The target is a translation initiation factor from an Elusimicrobiota bacterium.

Target sequence: MRDKRAGLVAGAPKKRTQTEPVRVSFRRGGKGSGLTLVEKLPMHPAGKEELLKKFKKRLGVGGTVKLGVLELQGDHRAFVKTELEASGYKVKTIG

Starting nanobody, numbered sequentially along its chain: QVQLQESGGGLVQAGGSLRLSCAASGNIRILILMGWYRQAPGKEREFVAAISWDGNTYYADSVKGRFTISRDNAKNTVYLQMNSLKPEDTAVYYCASDPGGYWGQGTQVTVSS

The two are predicted to dock like this:
């Protein structure tokens, strides 16, 4: 199991340390389909589920969390990047 | 920026109860989840409980049935009602919020046998 430092860090900083950028990418599927992937979110699975719920509601699309990665139907890299940066995350967009 | 301030920690005998509070201030409009982690001496920090802004709750298995998390949206405050406390619950309890990865300075809970 990997070190849990990506979420909360012992020694009590007021904000959890982000060891690498949140990665936002798009994986193309068949004809007009594809998934926006959000990786390296430094949060507990409960937070990932709630963030996914917010994105699905705002975009009107389906999605799921698989192995700690948020998957959203469609290409929503710009929206996701904007939302995460507004929340204070460093974000790297692929593509 | 979001600031989180815990309160309500203390010393209590096993079987007793405490209620922790966490007040959020600053740019609170971004928050979707607030909750609690704890860290005992020599152990890694572990998830305890969390509540979403629309009321969904999450609990670690070790606290289910004994702890209840709740939220007062008007006060931007989350509460952790801790009942049937055990010595194993002794830890520093940290309030945490997402997105953004914010958390407080911690409040000590000590449960004596």
């Amino acid at each position: 199991m990997r070190d849990k430092r990506a979420g909360l860090v012992a020694g009590a900083p007021k904000k959890r340390t982000q060891t690498e950028p949140v990665r936002v990418s798009f994986r193309r599927g068949g004809k007009g389909s594809g998934l926006t992937l959000v990786e390296k979110l430094p949060m507990h699975p409960a937070g990932k589920e709630e963030l996914l719920k917010k994105f699905k509601k705002r975009l009107g699309v389906g999605g799921t969390v698989k192995l700690g990665v948020l998957e959203l139907q469609g290409d929503h890299r710009a929206f996701v990047k904007t939302e995460l940066e507004a929340s204070g995350y460093k974000v790297k967009t692929i593509g | 920026q979001v600031q989180l301030q815990e309160s309500g920690g203390g010393l209590v005998q096993a079987g007793g109860s405490l209620r922790l509070s966490c007040a959020a201030s600053g740019n609170i409009r971004i928050l979707i989840l607030m909750g609690w982690y704890r860290q005992a001496p020599g152990k890694e920090r572990e998830f305890v409980a969390a509540i979403s802004w629309d009321g969904n709750t999450y609990y670690a298995d070790s606290v289910k049935g004994r702890f209840t998390i709740s939220r007062d949206n008007a006060k931007n405050t989350v509460y952790l009602q801790m009942n049937s406390l055990k010595p194993e619950d002794t830890a520093v309890y940290y309030c945490a919020s997402d997105p953004g990865g914010y958390w407080g300075q911690g409040t000590q809970v000590t449960v004596s046998s």

Every structure and binding effect described here is computed rather than measured.

## Mutant 1

Compared with the starting design, does the binder with N56->D and G101->Y have improved binding? No, predicted binding declines sharply. Originally, N56 in CDR2 hydrogen-bonds to target E50, and G101 in CDR3 pairs backbone to backbone with target R16. The mutant cannot be placed reliably on the target. Aspartate may repel E50, and tyrosine may crowd the backbone pairing. The starting design remains the running best.

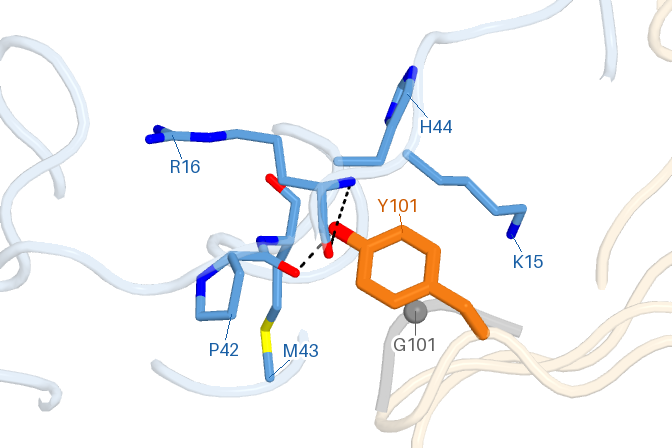
G101->Y is shown with the old residue in gray, the new one in orange, and target K15, R16, P42, M43 and H44 in blue. Here and below, any dashes link polar atoms that lie close in one sampled model; only those that persist from model to model count as bonds in the text.

## Mutant 2

Would W53->E with G101->T hurt how this binder sticks to the target? Yes, it is predicted to hurt. W53 in CDR2 has no stable contact, and glutamate there only grazes target K54. T101 rests against target R16 without glycine's backbone bond, and binder W103 loses its backbone bond to target K14. Disturbed backbone pairing is a plausible cause, though neither swap is tested alone.

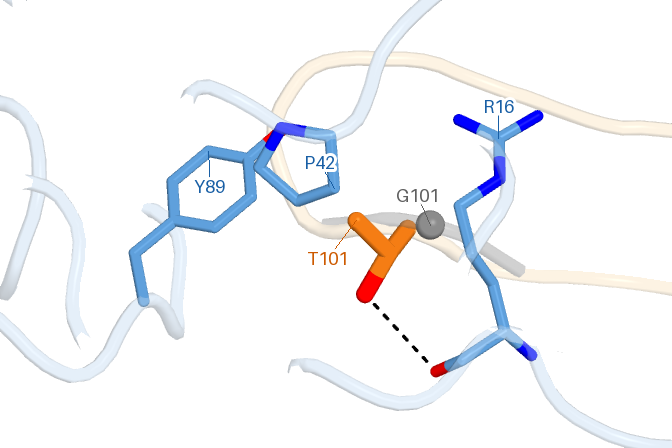
G101->T is shown with target R16, P42 and Y89.

## Mutant 3

Which direction does binding move with I32->R and D98->N? Steeply downward, in the prediction. I32 in CDR1 normally lies against target E50 and L51, while D98 in CDR3 forms a salt bridge with target R16 and touches M43. No dependable pose emerges for the mutant. Either charging a nonpolar contact or neutralizing the bridge could be responsible.

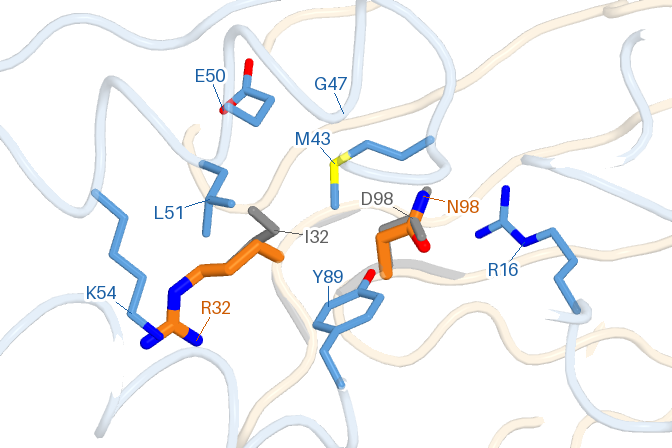
D98->N and I32->R are overlaid on the earlier pose, with target R16, M43, E50 and L51.

## Mutant 4

Does L33->N improve on the running best? No, computed binding falls a long way. L33 in CDR1 sits against target A46, and with asparagine the binder finds no convincing placement. The two side chains are similar in size, which suggests that this spot on the target helix needs a nonpolar partner.

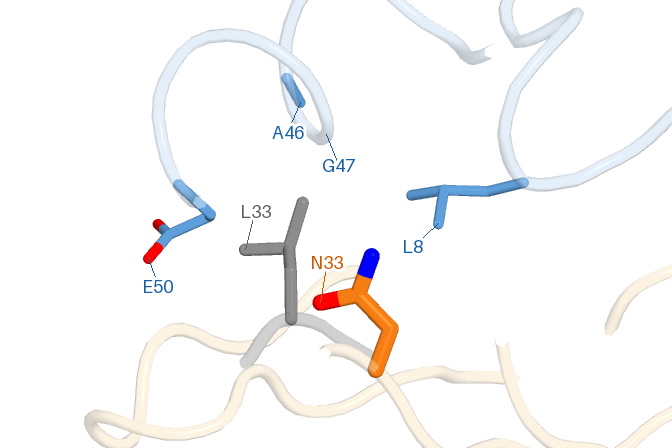
L33->N is shown with target A46, G47 and E50.

## Mutant 5

Would P99->L weaken the binder's hold? Yes, it is expected to do so severely. P99 in CDR3 nestles against target S87 and Y89, whereas the leucine version has no trustworthy pose. Proline's ring restricts the backbone, so it may hold the loop in a shape that leucine cannot maintain.

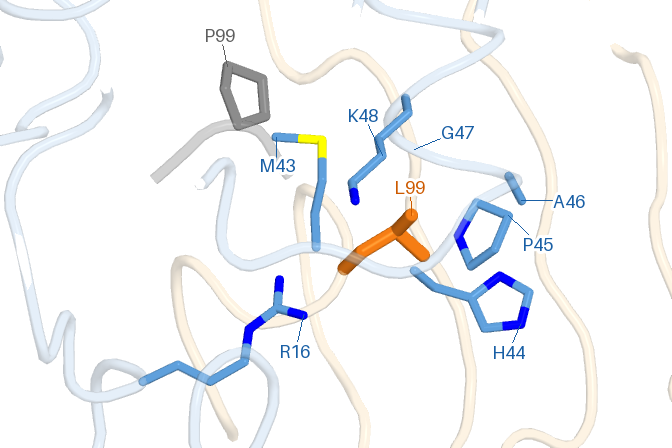
P99->L is overlaid on the earlier pose, with target R16, M43, H44 and P45.

## Mutant 6

Which way does binding go with G101->Y alone? Far downward, as modelled. Glycine's backbone bond to target R16 gives way to an uncertain pose, so this swap is enough to cause a loss like that of mutant 1. The pairing probably depends on glycine's small size or flexibility. The effect of N56->D remains unknown.

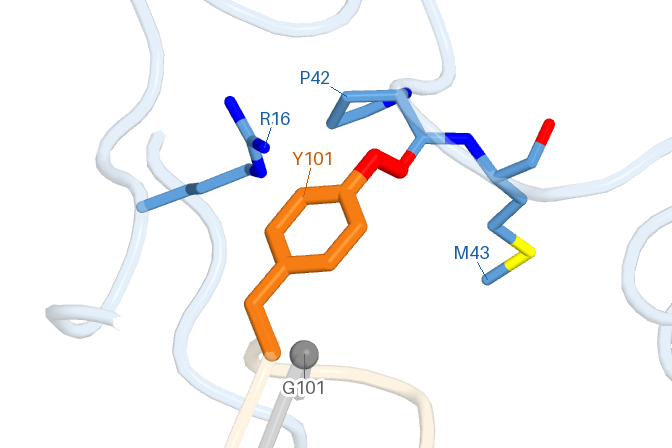
G101->Y is shown with target R16, P42 and M43.

## Mutant 7

Does the I30->R version bind better than the running best? Yes, predicted binding improves. I30 in CDR1 only brushes target S87. Arginine forms a salt bridge with target E83 and leans on A86, despite approaching the positive K54. A polar side chain seems better suited to this charged surface. I30->R is carried forward into the running best.

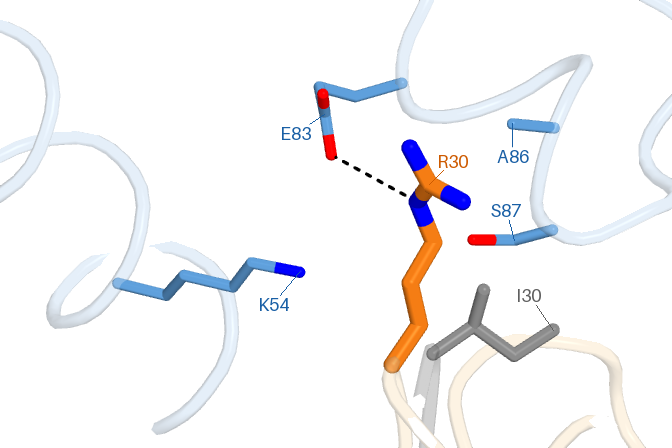
I30->R is shown with target K54, E83, A86 and S87.

## Mutant 8

Would L33->V with G100->H hurt binding? Yes, the predicted damage is large. Binder residue 33 trades its contact with target A46 for one with E50. In CDR3, the backbone bond from residue 100 moves from target Y89 to K15, and binder P99 bonds to Y89 instead of packing against it. Binder D54 also loses its salt bridge with target K53. Both loops change, so the blame cannot be assigned to one swap.

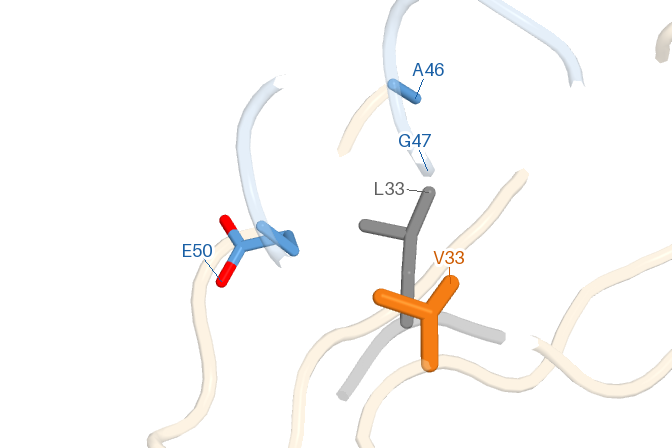
L33->V is shown with target A46, G47 and E50.

## Mutant 9

Where does Y102->R take binding? Downward, by the computation. Y102 in CDR3 lies along target K15, but arginine makes only glancing contact with K15 and R16. The binder shifts, and its G100 loses the backbone bond to target Y89. An added positive charge is probably unwelcome beside this basic loop.

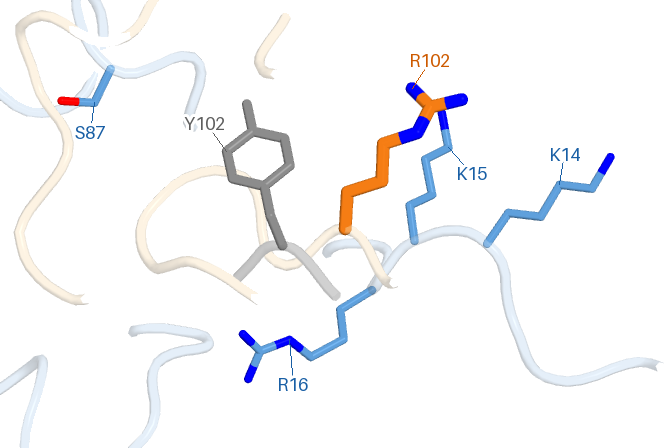
Y102->R is shown with target K14, K15, R16 and S87.

## Mutant 10

Is binding better with R30->S than in the running best? No, it is predicted to be on a par. Serine gives up the contacts with target E83 and A86 and merely skims K54. The salt bridge therefore looks dispensable, and the earlier gain may owe more to replacing a greasy isoleucine in polar surroundings. The running best keeps R30.

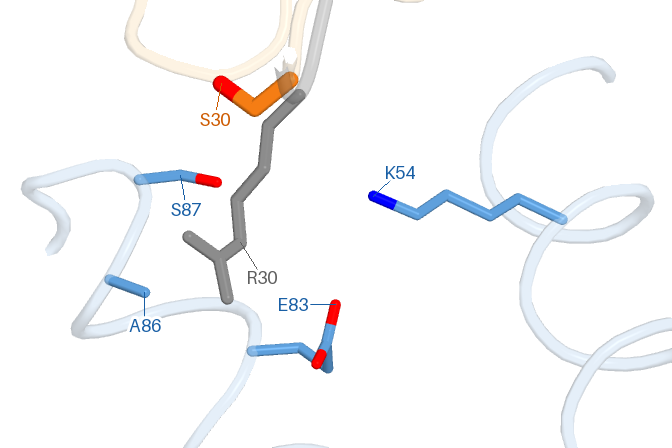
R30->S is shown with target K54, E83, A86 and S87.

## Mutant 11

Would S52->T loosen the binder's grip? Yes, that is the prediction. Both side chains at this CDR2 position touch target E50, but with threonine the pose moves. Binder N56 loses its hydrogen bond to E50, and binder L33 slides from target A46 to H44 and G47. There may be too little room for the extra methyl group.

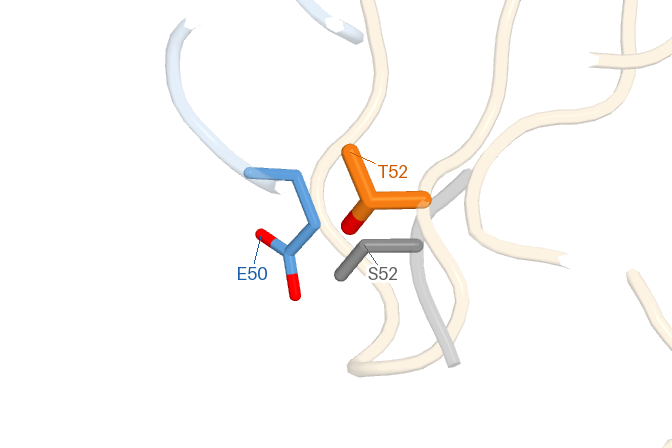
S52->T is shown with target E50.

## Mutant 12

Which direction does binding move with W53->S and D98->E? Upward, as predicted. Binder residue 53 has no lasting contact before or after. E98 keeps the salt bridge with target R16 and the contact with M43, and adds a hydrogen bond to target Y89. Glutamate's longer reach may help, as may removing an idle tryptophan. Both swaps join the running best.

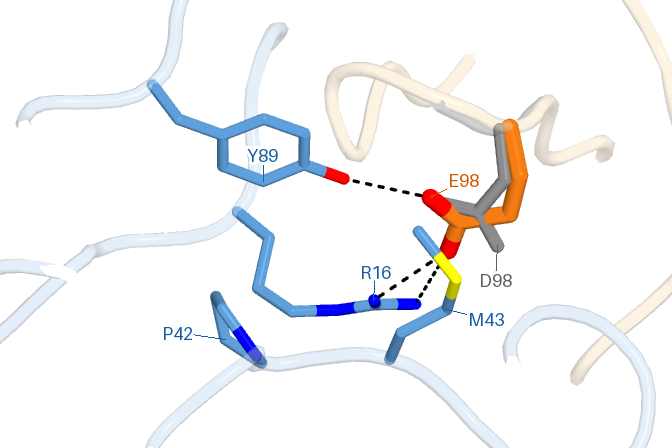
D98->E is shown with target R16, P42, M43 and Y89.

## Mutant 13

Does Y58->W with E98->D improve on the running best? No, modelled binding declines. In CDR2, tryptophan still covers target A46 and E50 but lacks tyrosine's hydrogen bond to E50, and binder N56 loses its bond there too. D98 retains the contacts of E98, even the one to target Y89, so that bond does not require glutamate. The contacts point toward Y58->W, although the shorter acid could contribute.

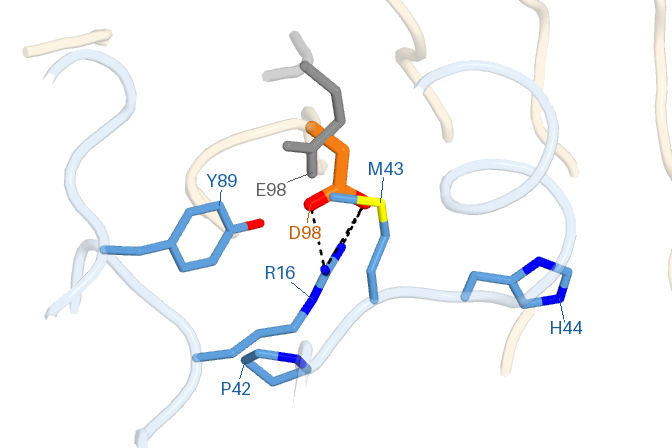
E98->D is shown with target R16, M43, H44 and Y89.

## Mutant 14

Would R30->K with N56->S hurt binding? No, no real effect is expected. Lysine only brushes target K54, E83 and A86, again suggesting that arginine's salt bridge is optional. S56 hydrogen-bonds to target K53 in place of E50, perhaps an even exchange. Neither swap is kept.

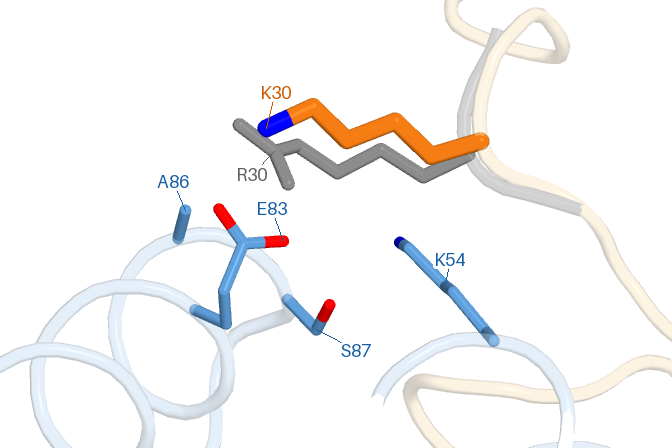
R30->K is shown with target K54, E83, A86 and S87.

## Mutant 15

Which way do R30->I and G101->N move binding? Sharply downward, in the prediction. Isoleucine forfeits the bridge to target E83. N101 bonds to target Y89 and the backbone of P42 but loses the backbone pairing with R16. The binder shifts, and its E98 no longer bridges to R16. This fits the other replacements of G101, though restoring the less favored I30 may add to the loss.

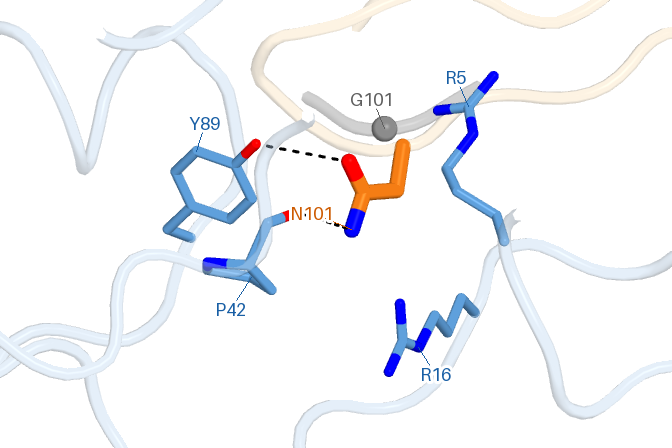
G101->N is shown with target R5, R16, P42 and Y89.

## Mutant 16

Does the version with R30->G and S52->T bind better than the running best? No, computed binding is far weaker. Glycine keeps none of arginine's contacts. T52 still touches target E50, but the pose changes, and binder N56 and Y58 both lose their hydrogen bonds to it. The drop exceeds that for S52->T alone, possibly because glycine loosens CDR1, although the running best has also changed since then.

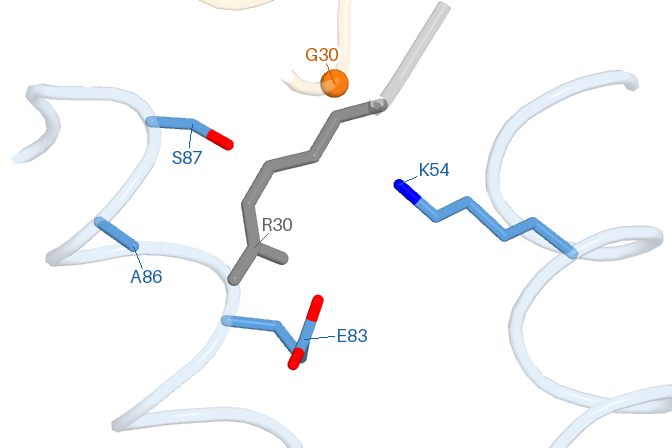
R30->G is shown with target K54, E83, A86 and S87.

## Mutant 17

Would G100->N hurt how the binder sticks? No, it is actually predicted to help. Asparagine keeps glycine's backbone bond to target Y89 and now packs against that residue. It also pairs backbone to backbone with target R16 and hydrogen-bonds to the backbone of S87. Binder E98 switches its hydrogen bond from Y89 to the backbone of target H44, and binder S52 gains one to target E50. A small amide appears to help tie the target's loops to CDR3. G100->N enters the running best.

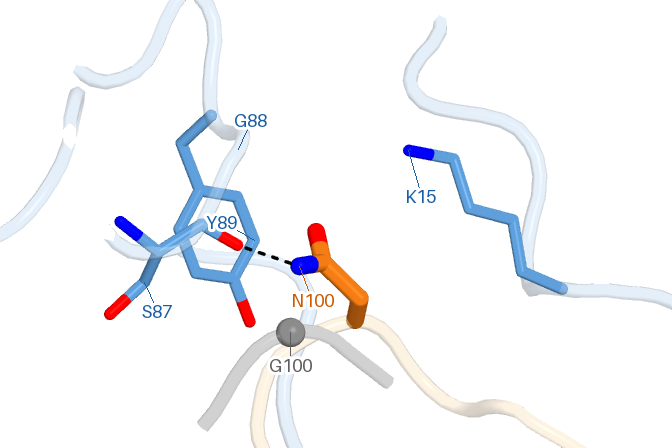
G100->N is shown with target K15, S87, G88 and Y89.

## Mutant 18

Which direction does binding move with L33->A? Far downward, as computed. Alanine still touches target A46, but the binder resettles, making new contacts around target H44 and P45 while its R30 leaves target E83 and A86. Taken with the asparagine and valine mutants, this suggests that leucine's length and nonpolar character together seat the binder.

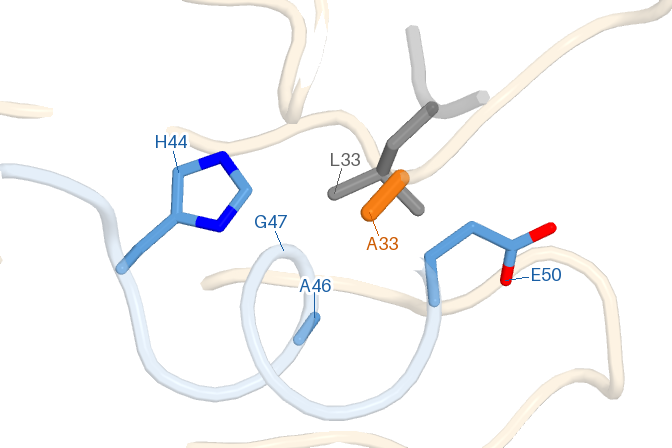
L33->A is shown with target H44, A46, G47 and E50.

## What the target wants

The best design overall is mutant 17, which carries I30->R, W53->S, D98->E and G100->N. It is predicted to bind far better than the starting design, with a confidently modelled interface.

Final sequence: QVQLQESGGGLVQAGGSLRLSCAASGNIRRLILMGWYRQAPGKEREFVAAISSDGNTYYADSVKGRFTISRDNAKNTVYLQMNSLKPEDTAVYYCASEPNGYWGQGTQVTVSS

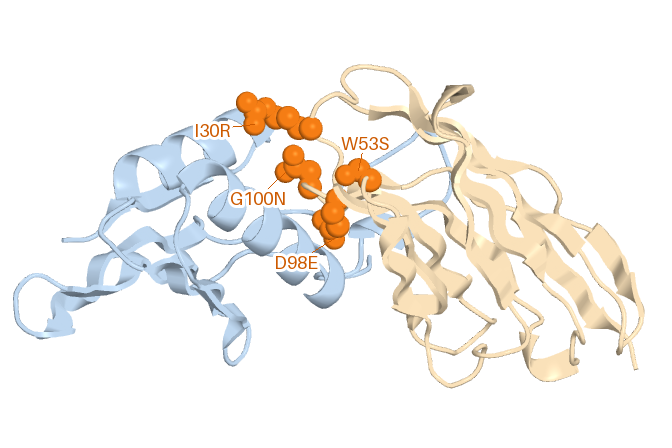
The final complex is shown with the target in pale blue, the binder in pale orange, and the side chains changed from the start as orange spheres.

The predictions favor a CDR3 that lies closely along the target's K14 to R16 loop while reaching S87 and Y89. That means an acid at binder position 98 to meet target R16, proline at 99, asparagine at 100 and glycine at 101, followed by the aromatic Y102 and W103 against the target's lysines.

On the target helix bearing A46 and E50, they favor nonpolar packing from binder L33, accompanied by I32, with a small S52 and the hydroxyl of Y58 bonding to E50. Binder position 30 appears to prefer a polar side chain without needing a salt bridge, and position 53 needs no large one.

The changes to avoid, by these predictions, are giving binder G101 a side chain, shrinking L33 or making it polar, replacing P99 with leucine, branching S52, and putting a positive charge at 102.